# Reshaping a nanobody against a DUF1653 protein

The starting design is a 123-residue nanobody that sits on a DUF1653 domain-containing protein from a Chlamydiota bacterium, making contact through all three of its binding loops (CDRs).

Target: MEALETDIPIGAIYRHYKGKEYKVLTVGRHSEDLTPYVVYQGLYYCESFGNYPIWVRPLELFLSSVVIDGQEVARFTLTHPPSSANE

Starting design: QVQLVESGGGLAKPGGSLRLSCVATGTILSRFNVGWYRQAPGKDRELVAEIIVKRVPNYADSVKGRFTISRDDAKNAVYLQMSDLKSEDTAVYYCNIFRYGVRGYERVVTRYWGQGTRVTVSS

Here is the predicted structure of the unmutated complex.
């Protein structure tokens, strides 16, 4: 079938619409339903969850839009591509 | 080619019910998120309901508790059950399927629309 267009750049930094930044660590699949998930790390200190907390969510939700003040915006916006030395 | 065909629209009285159907051809529906949008005369198209990956539907506030979106991937179909209809629900309803992705460093959306089915709610 059609190839997945889910090659999110590992190592890239994204800004969440609320302002905090996150680094994409890897992508995996849920073992029971094969849904792709992105594993990403907050680039901030958080008392509740510790320094540089690691989060997981479905890749489709990471890439989805939200509506803010009547405008559709990306939930996460790329701010820094991965280091080109690694690519 | 991908086509979406809506059906089930028509005239309803306030408090009535309608069930909209959307059948996809030329693709496998299970690869997509699904949604329903509507456009009333003189207004912008607005989201009514959607199912994204997590399978918990999102609804516009104006339809919560009255409308139910569902999908049947085996039949390649999306549905919208509309209950307790109001005159403000009068609009053309569009089926939509979509998938988010990334190409290079660009976020991309693959999105297909149906032709629409008209719903009129009048006393």
């Amino acid at each position: 079938m059609e190839a997945l267009e889910t090659d999110i750049p590992i190592g890239a930094i994204y800004r969440h619409y609320k302002g905090k930044e996150y680094k994409v660590l890897t992508v995996g699949r849920h073992s029971e339903d094969l849904t792709p998930y992105v594993v990403y790390q907050g680039l901030y200190y958080c008392e509740s969850f510790g320094n540089y907390p690691i989060w997981v969510r479905p890749l489709e939700l990471f890439l989805s839009s939200v509506v803010i003040d009547g405008q559709e915006v990306a939930r996460f916006t790329l701010t820094h591509p991965p280091s080109s030395a690694n690519e | 080619q991908v086509q979406l065909v809506e059906s089930g629209g028509g005239l309803a009285k306030p408090g009535g019910s309608l069930r909209l159907s959307c059948v996809a051809t030329g693709t496998i529906l299970s690869r997509f998120n699904v949604g329903w949008y509507r456009q009333a005369p003189g207004k912008d198209r607005e989201l009514v309901a959607e199912i994204i990956v997590k399978r918990v539907p999102n609804y516009a506030d104006s339809v919560k508790g009255r409308f139910t979106i569902s999908r049947d991937d085996a039949k390649n179909a999306v549905y919208l059950q509309m209950s307790d209809l109001k005159s403000e629900d009068t609009a053309v309803y569009y089926c939509n399927i979509f998938r988010y992705g990334v190409r290079g460093y660009e976020r991309v959306v693959t999105r297909y629309w149906g032709q629409g089915t008209r719903v009129t709610v009048s006393s």

Numbering is sequential along each chain, and residues belong to the binder unless labelled as the target's. All structures and binding outcomes here are computed, and none has been tested experimentally.

CDR1 and CDR2 meet the target around a short helix. Asn33 hydrogen-bonds to target Glu60, Ile52 rests on target Leu61, and Val53 on target Pro58 and Glu60. CDR3 lies across target Leu63 and reaches toward both ends of the target chain. Each design is compared with the baseline, the best design so far.

## The outer stretch of CDR3

The first design has lysine in place of Glu106, which has no steady target contact. The thing to know about this substitution is that it leaves the predicted interaction about the same. Lysine finds no partner either, which probably explains why reversing the charge matters so little. The baseline stays.

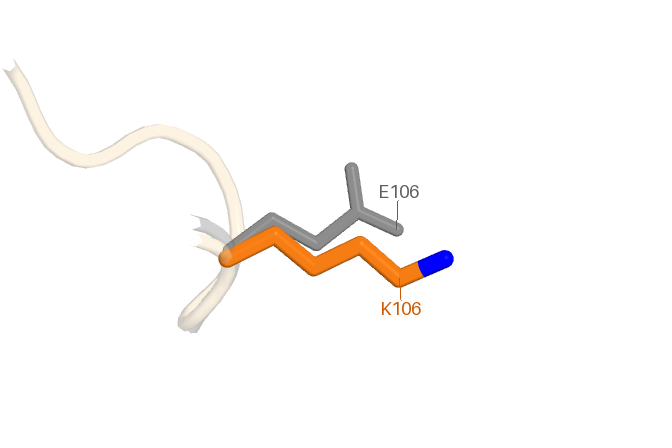
Lysine in place of Glu106, with no target residue near enough to draw; close-ups show old side chains in gray, new ones in orange and target residues in blue. In every panel, a dashed line is a polar contact in that particular model; only those that persist from model to model count as bonds in the text.

Next comes phenylalanine in place of Tyr105, whose ring lies against target Pro9, Leu78, Pro81 and Pro82. In this binder, it has little effect on predicted binding. Phenylalanine covers the same nonpolar patch, suggesting that the hydroxyl is dispensable. Tyrosine is retained.

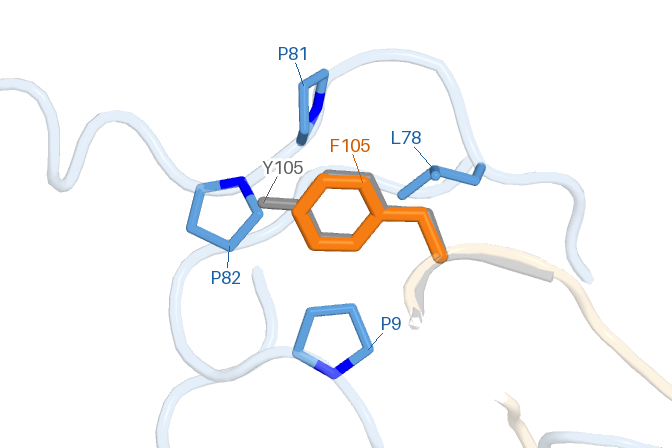
Phenylalanine in place of Tyr105, beside target Pro9, Leu78, Pro81 and Pro82.

## Tyr100 and the surrounding loops

Tyr100 makes a backbone hydrogen bond with target Glu60 and nestles against target Glu60, Leu63 and Ser64. Once threonine is in place of Tyr100, expected affinity is far lower. No reliable binding pose emerges. A short, branched side chain probably cannot fill the space the ring occupies, so tyrosine stays.

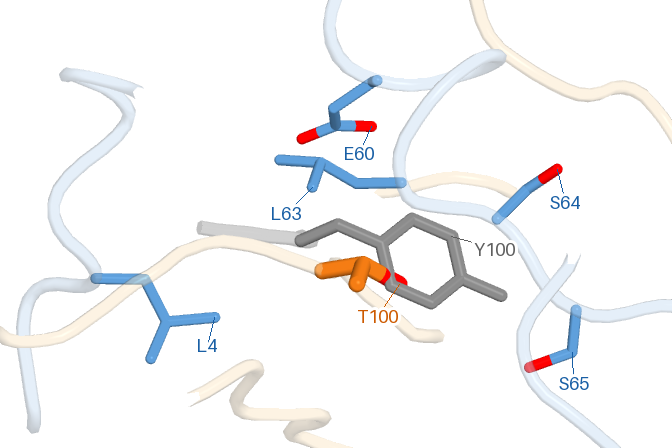
Threonine in place of Tyr100, with target Glu60, Leu63, Ser64 and Ser65.

The next design combines arginine in place of Tyr100, alanine in place of Val102, leucine in place of Tyr105 and glutamate in place of Val108. Besides both tyrosines' contacts, this involves Val102, which touches target Leu63 and pairs backbones with target Glu5. Val108 has no steady contact. Together they greatly weaken the predicted interaction and are dropped. The pose is uncertain; losing Tyr100 is a plausible cause, though not isolated here.

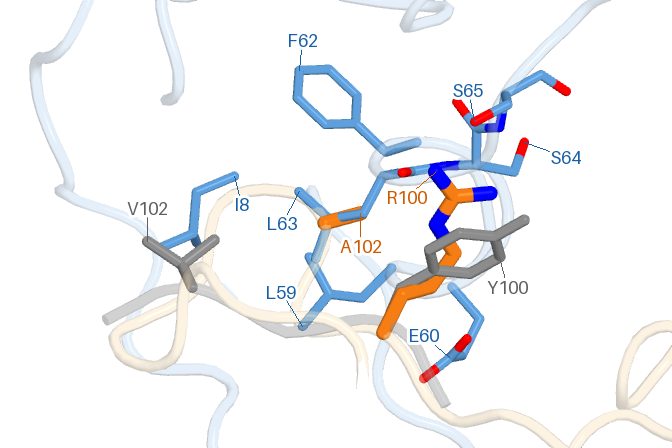
Arginine in place of Tyr100 and alanine in place of Val102, overlaid on the earlier pose near target Ile8, Glu60 and Leu63.

Another design has glycine in place of Asn33, serine in place of Lys54, tryptophan in place of Tyr105 and glycine in place of Arg111. Asn33 bonds to target Glu60, Tyr105 covers the proline patch, Arg111 grazes target Glu72, and Lys54 has no steady partner. Introduced together, they severely impair predicted binding, and the baseline stands. With no dependable pose, the lost hydrogen bond, bulkier ring and more flexible backbone all remain suspects.

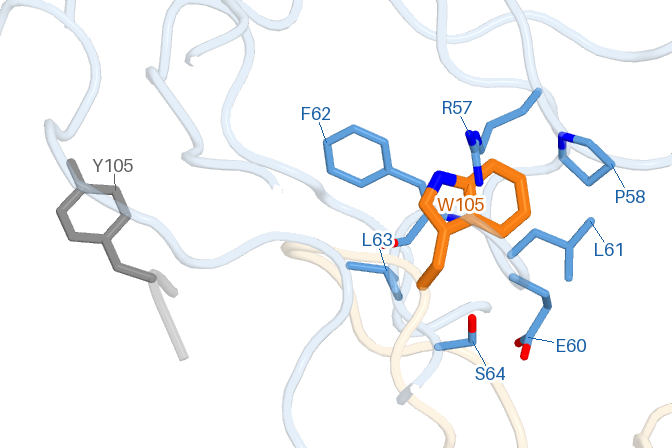
The design with tryptophan in place of Tyr105, overlaid on the earlier pose, with target Pro58, Glu60, Leu61 and Leu63.

## Positions 105 and 101 in CDR3

Asparagine in place of Tyr105 puts a small polar group where the ring meets target Leu78 and the prolines. With it in the sequence, expected affinity is essentially unchanged. Only the contact with target Leu78 survives, so the patch seems to contribute less than its size suggests. The substitution is not kept.

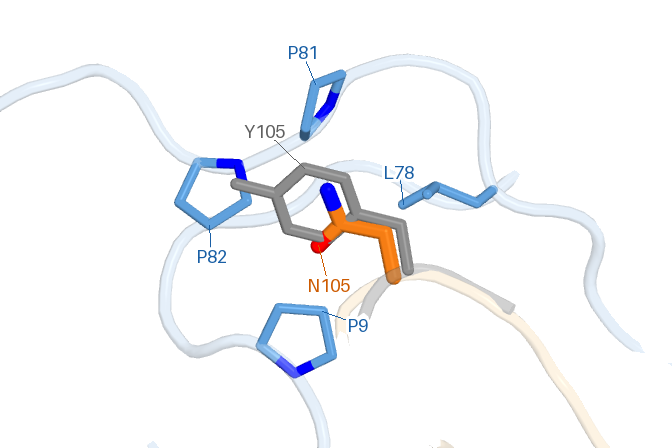
Asparagine in place of Tyr105, beside target Pro9, Leu78, Pro81 and Pro82.

Gly101 only brushes target Glu5 and Leu63. The thing to know about threonine in place of Gly101 is that it strengthens the predicted interaction. Threonine itself merely skims target Leu63, but neighbouring Tyr100 now also reaches target Ser65. Replacing flexible glycine may steady the loop in a useful shape. This design becomes the baseline.

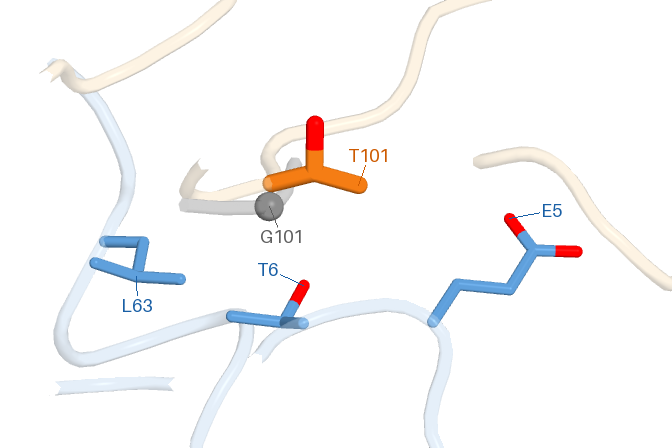
Threonine in place of Gly101, near target Glu5, Thr6 and Leu63.

On that baseline, leucine in place of Tyr105 changes the residue covering the proline patch. It has no appreciable effect on modelled binding. Leucine keeps target Pro9, Leu78 and Pro81 but loses Pro82, again suggesting that a ring is optional. Tyrosine remains.

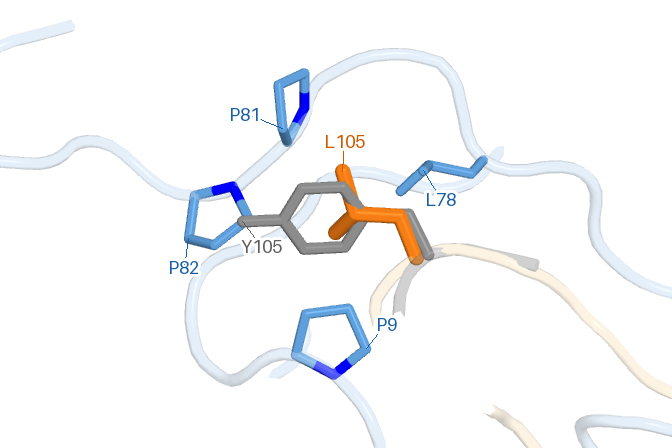
Leucine in place of Tyr105, beside target Pro9, Leu78, Pro81 and Pro82.

## Around the target helix

This design has phenylalanine in place of Val53, histidine in place of Arg99, alanine in place of Tyr105 and threonine in place of Arg107. Val53 touches target Pro58 and Glu60, Arg99 grazes target Glu5 and Glu60, and Tyr105 covers its patch. Arg107 hydrogen-bonds to target Ser65 and the backbone of target Leu63, and leans on target Ala74. With all four in, expected affinity is far lower, and they are discarded. No credible pose remains. Crowding at position 53 or lost bonds at 107 could each contribute.

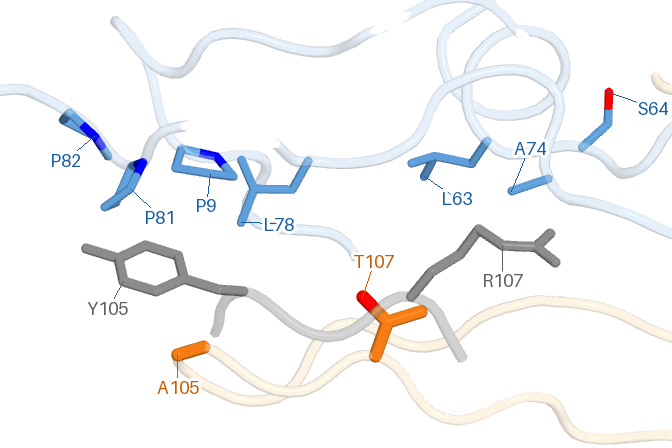
Threonine in place of Arg107 and alanine in place of Tyr105, overlaid on the earlier pose near target Pro9, Leu63, Ala74 and Leu78.

In this baseline, Ile52 makes only slight contact with target Leu61. Leucine in place of Ile52 weakens the predicted interaction and is set aside. It has no steady contact, and although Lys54 gains target Thr35 and Pro58, Val53 loses target Pro58, Tyr100 loses target Ser65, and Arg111 loses a salt bridge to target Glu72. The different branching may shift how this particular baseline sits.

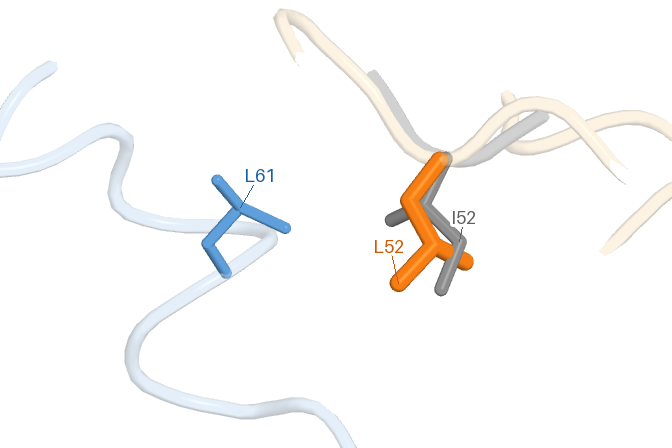
Leucine in place of Ile52, beside target Leu61.

Tyrosine in place of Arg107 changes the residue bonded to target Leu63 and Ser65. When introduced, it sharply impairs predicted binding, leaving no trustworthy pose. A rigid ring probably cannot reproduce the reach and multiple hydrogen-bond donors of arginine, which stays.

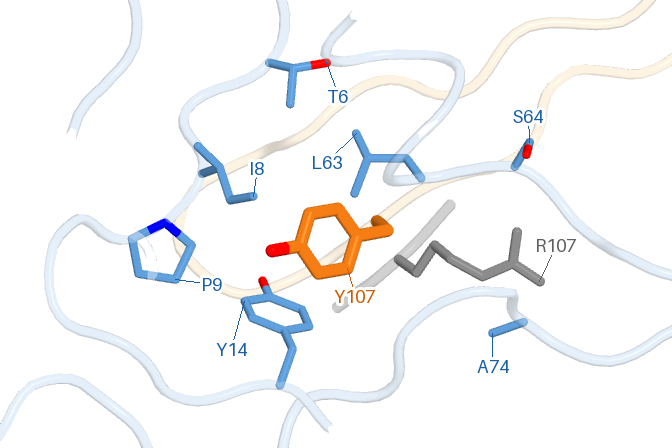
Tyrosine in place of Arg107, overlaid on the earlier pose near target Leu63, Ser64 and Ala74.

Asn33 supplies a hydrogen bond to target Glu60. Once threonine is in place of Asn33, expected affinity is much lower. Threonine makes no steady contact, Tyr100 loses its packing on target Glu60 and Ser65, and Arg31 comes near the like-charged target Arg29. Asparagine's amide appears to have the right reach to hold this region in register, and it is retained.

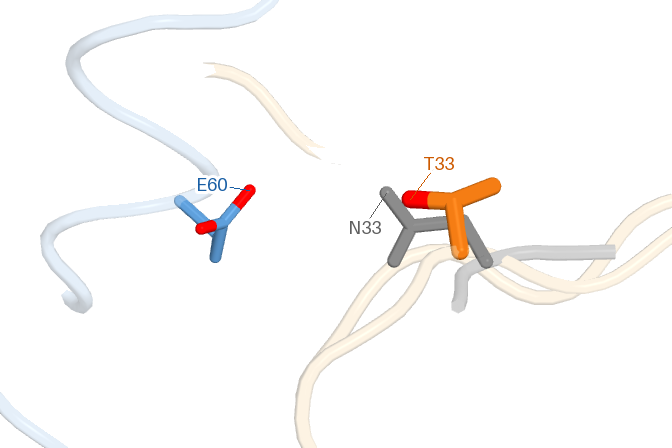
Threonine in place of Asn33, beside target Glu60.

## The base of CDR3 and the framework

Phe98 makes only glancing contact with target Glu60. The thing to know about arginine in place of Phe98 is that it strengthens the predicted interaction. Arginine is just as marginal there, but framework Tyr37 gains a hydrogen bond to target Glu72, framework Leu47 meets target Val67, and Thr101 meets target Thr6. The benefit seems indirect, perhaps from better seating or from positive charge near an acidic surface. This is the new baseline.

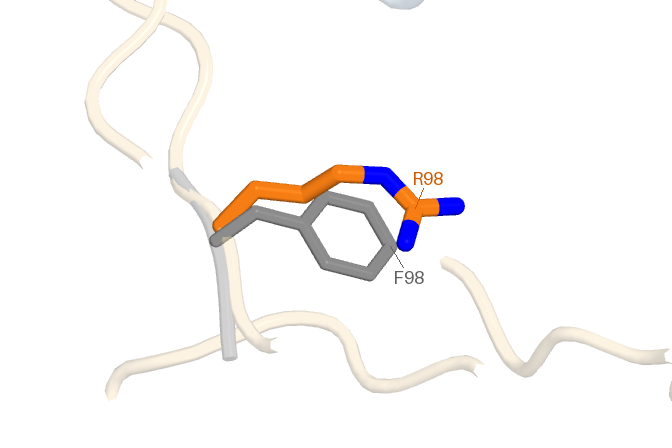
Arginine in place of Phe98, with no target residue near enough to draw.

The following design has arginine in place of Asn33, glutamine in place of Arg99, glycine in place of Arg103 and alanine in place of Arg111. Asn33 bonds to target Glu60, Arg103 grazes target Glu5, and Arg99 and Arg111 form salt bridges with target Glu2 and Glu72, respectively. The combination badly impairs predicted binding and is not kept. Its pose is unreliable, plausibly because so many partners for the target's glutamates change at once.

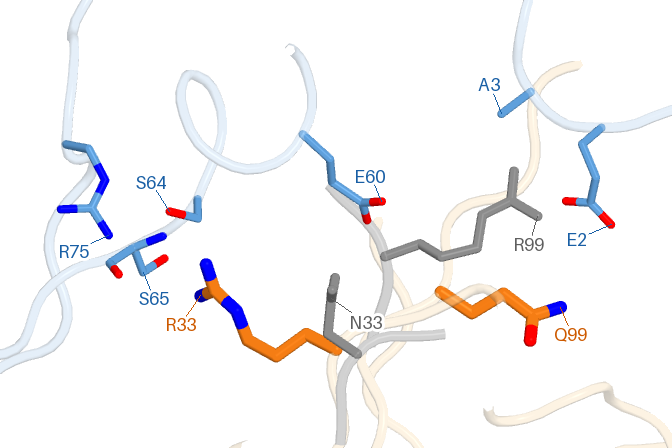
Glutamine in place of Arg99 and arginine in place of Asn33, overlaid on the earlier pose near target Glu2, Glu60 and Ser64.

## CDR3 and CDR2 at the edges of the site

Leucine in place of Tyr105 now enters the baseline carrying Arg98, where the ring still covers the proline patch. Expected affinity is again about unchanged. Leucine misses target Pro82, and Thr101 slips off target Thr6, apparently at little cost. The baseline holds.

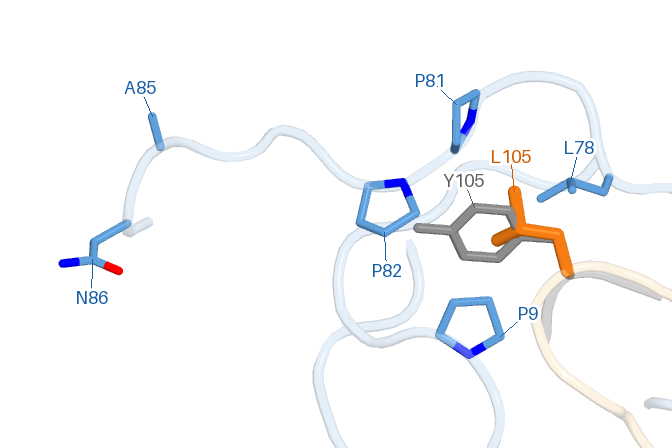
Leucine in place of Tyr105, with target Pro9, Leu78, Pro81 and Pro82.

Next are histidine in place of Arg98, isoleucine in place of Thr101, lysine in place of Val102 and asparagine in place of Tyr105. The old residues respectively graze target Glu60, touch target Thr6, lie on target Ile8 and Leu63, and cover the proline patch. This set greatly weakens the predicted interaction and is dropped. The binder adopts a different pose, with no steady contact from any of the four. Lysine may suit the nonpolar spot poorly, but the causes cannot be separated.

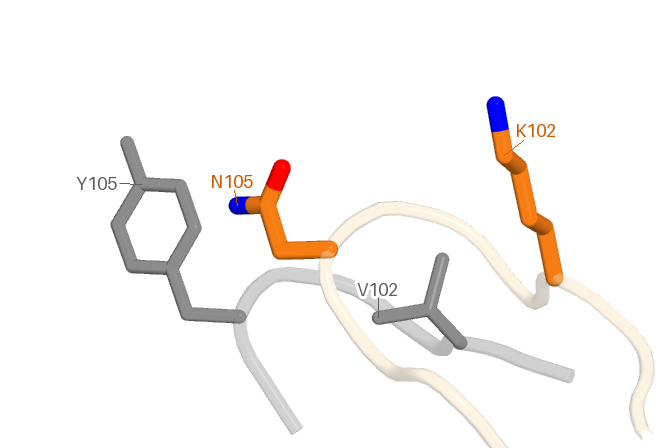
Asparagine in place of Tyr105 and lysine in place of Val102, with the old binder overlaid on the new pose and no target residue near enough to draw.

Ile52 now rests properly on target Leu61. When introduced here, leucine in place of Ile52 has little effect on predicted binding and is not adopted. It keeps that contact, and Lys54 gains a salt bridge to target Asp33, perhaps offsetting losses such as the bridge from Arg31 to target Glu2. The same substitution can fare differently on different baselines.

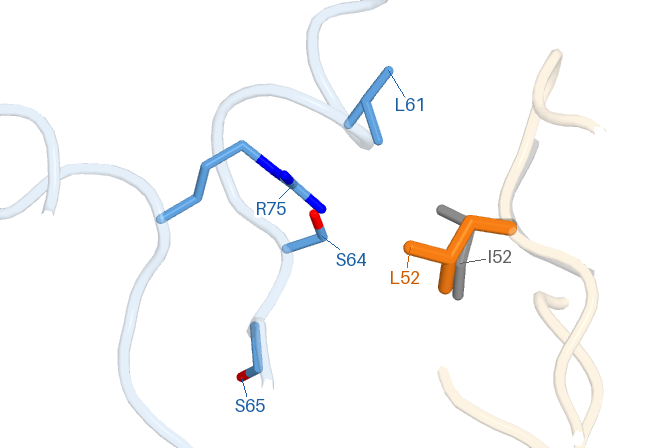
Leucine in place of Ile52, with target Leu61, Ser64, Ser65 and Arg75.

A further design combines leucine in place of Ile52, glutamate in place of Pro57, threonine in place of Val102 and leucine in place of Tyr105. Ile52 touches target Leu61, Pro57 has no steady partner, Val102 lies on target Ile8 and Leu63, and Tyr105 covers the proline patch. Once these are in the sequence, expected affinity is higher, and all are carried forward.

Thr102 keeps target Leu63 and hydrogen-bonds to the backbone of target Asp7, a dual role suited to its methyl and hydroxyl groups. Both leucines keep nonpolar contacts, Lys54 bridges to target Asp33, and Glu57 has no steady contact. Each leucine alone is about neutral on this baseline, so Thr102 is an appealing explanation, but Glu57 or the combination could be responsible.

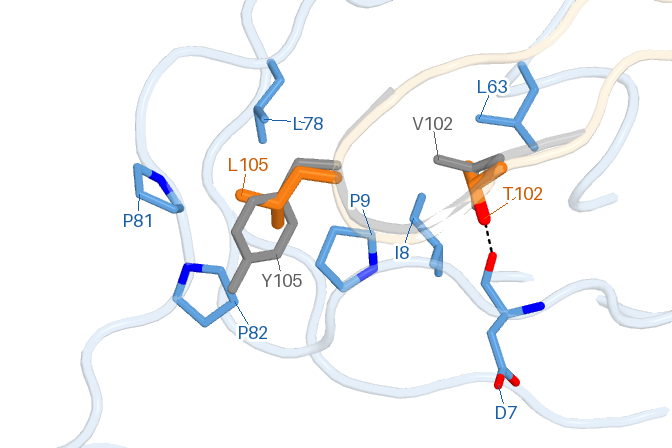
Leucine in place of Tyr105 and threonine in place of Val102, near target Asp7, Pro9, Leu63 and Leu78.

## The whole interface

That design is the best overall, with a confidently modelled interface and far better predicted binding than the start. Its new residues are Leu52, Glu57, Arg98, Thr101, Thr102 and Leu105.

Final design: QVQLVESGGGLAKPGGSLRLSCVATGTILSRFNVGWYRQAPGKDRELVAEILVKRVENYADSVKGRFTISRDDAKNAVYLQMSDLKSEDTAVYYCNIRRYTTRGLERVVTRYWGQGTRVTVSS

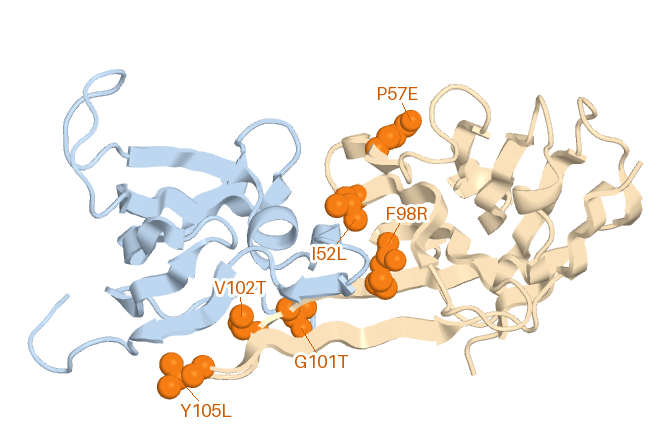
The final complex, with the target in pale blue, the binder in pale orange and side chains that differ from the start as orange spheres.

The predictions favor a binder anchored on the target stretch from Glu60 to Ser65, with asparagine's amide at position 33, tyrosine's ring at 100 and arginine's hydrogen-bond donors at 107. Every design replacing any of these has far weaker predicted binding.

Around that core, they favor threonine over glycine at 101 and arginine over phenylalanine at 98. Compact side chains fit against target Leu61 and Leu63 at positions 52, 53 and 102, with threonine at 102 also reaching the target backbone. Positive residues at 31, 54 and 111 complement target Glu2, Asp33 and Glu72, while framework Tyr37 and Leu47 extend the contact. Position 105 accepts aromatic, aliphatic or small polar side chains, and 106 tolerates either charge. The changes to avoid are those that disturb the three anchors or strip several partners from this acidic surface at once.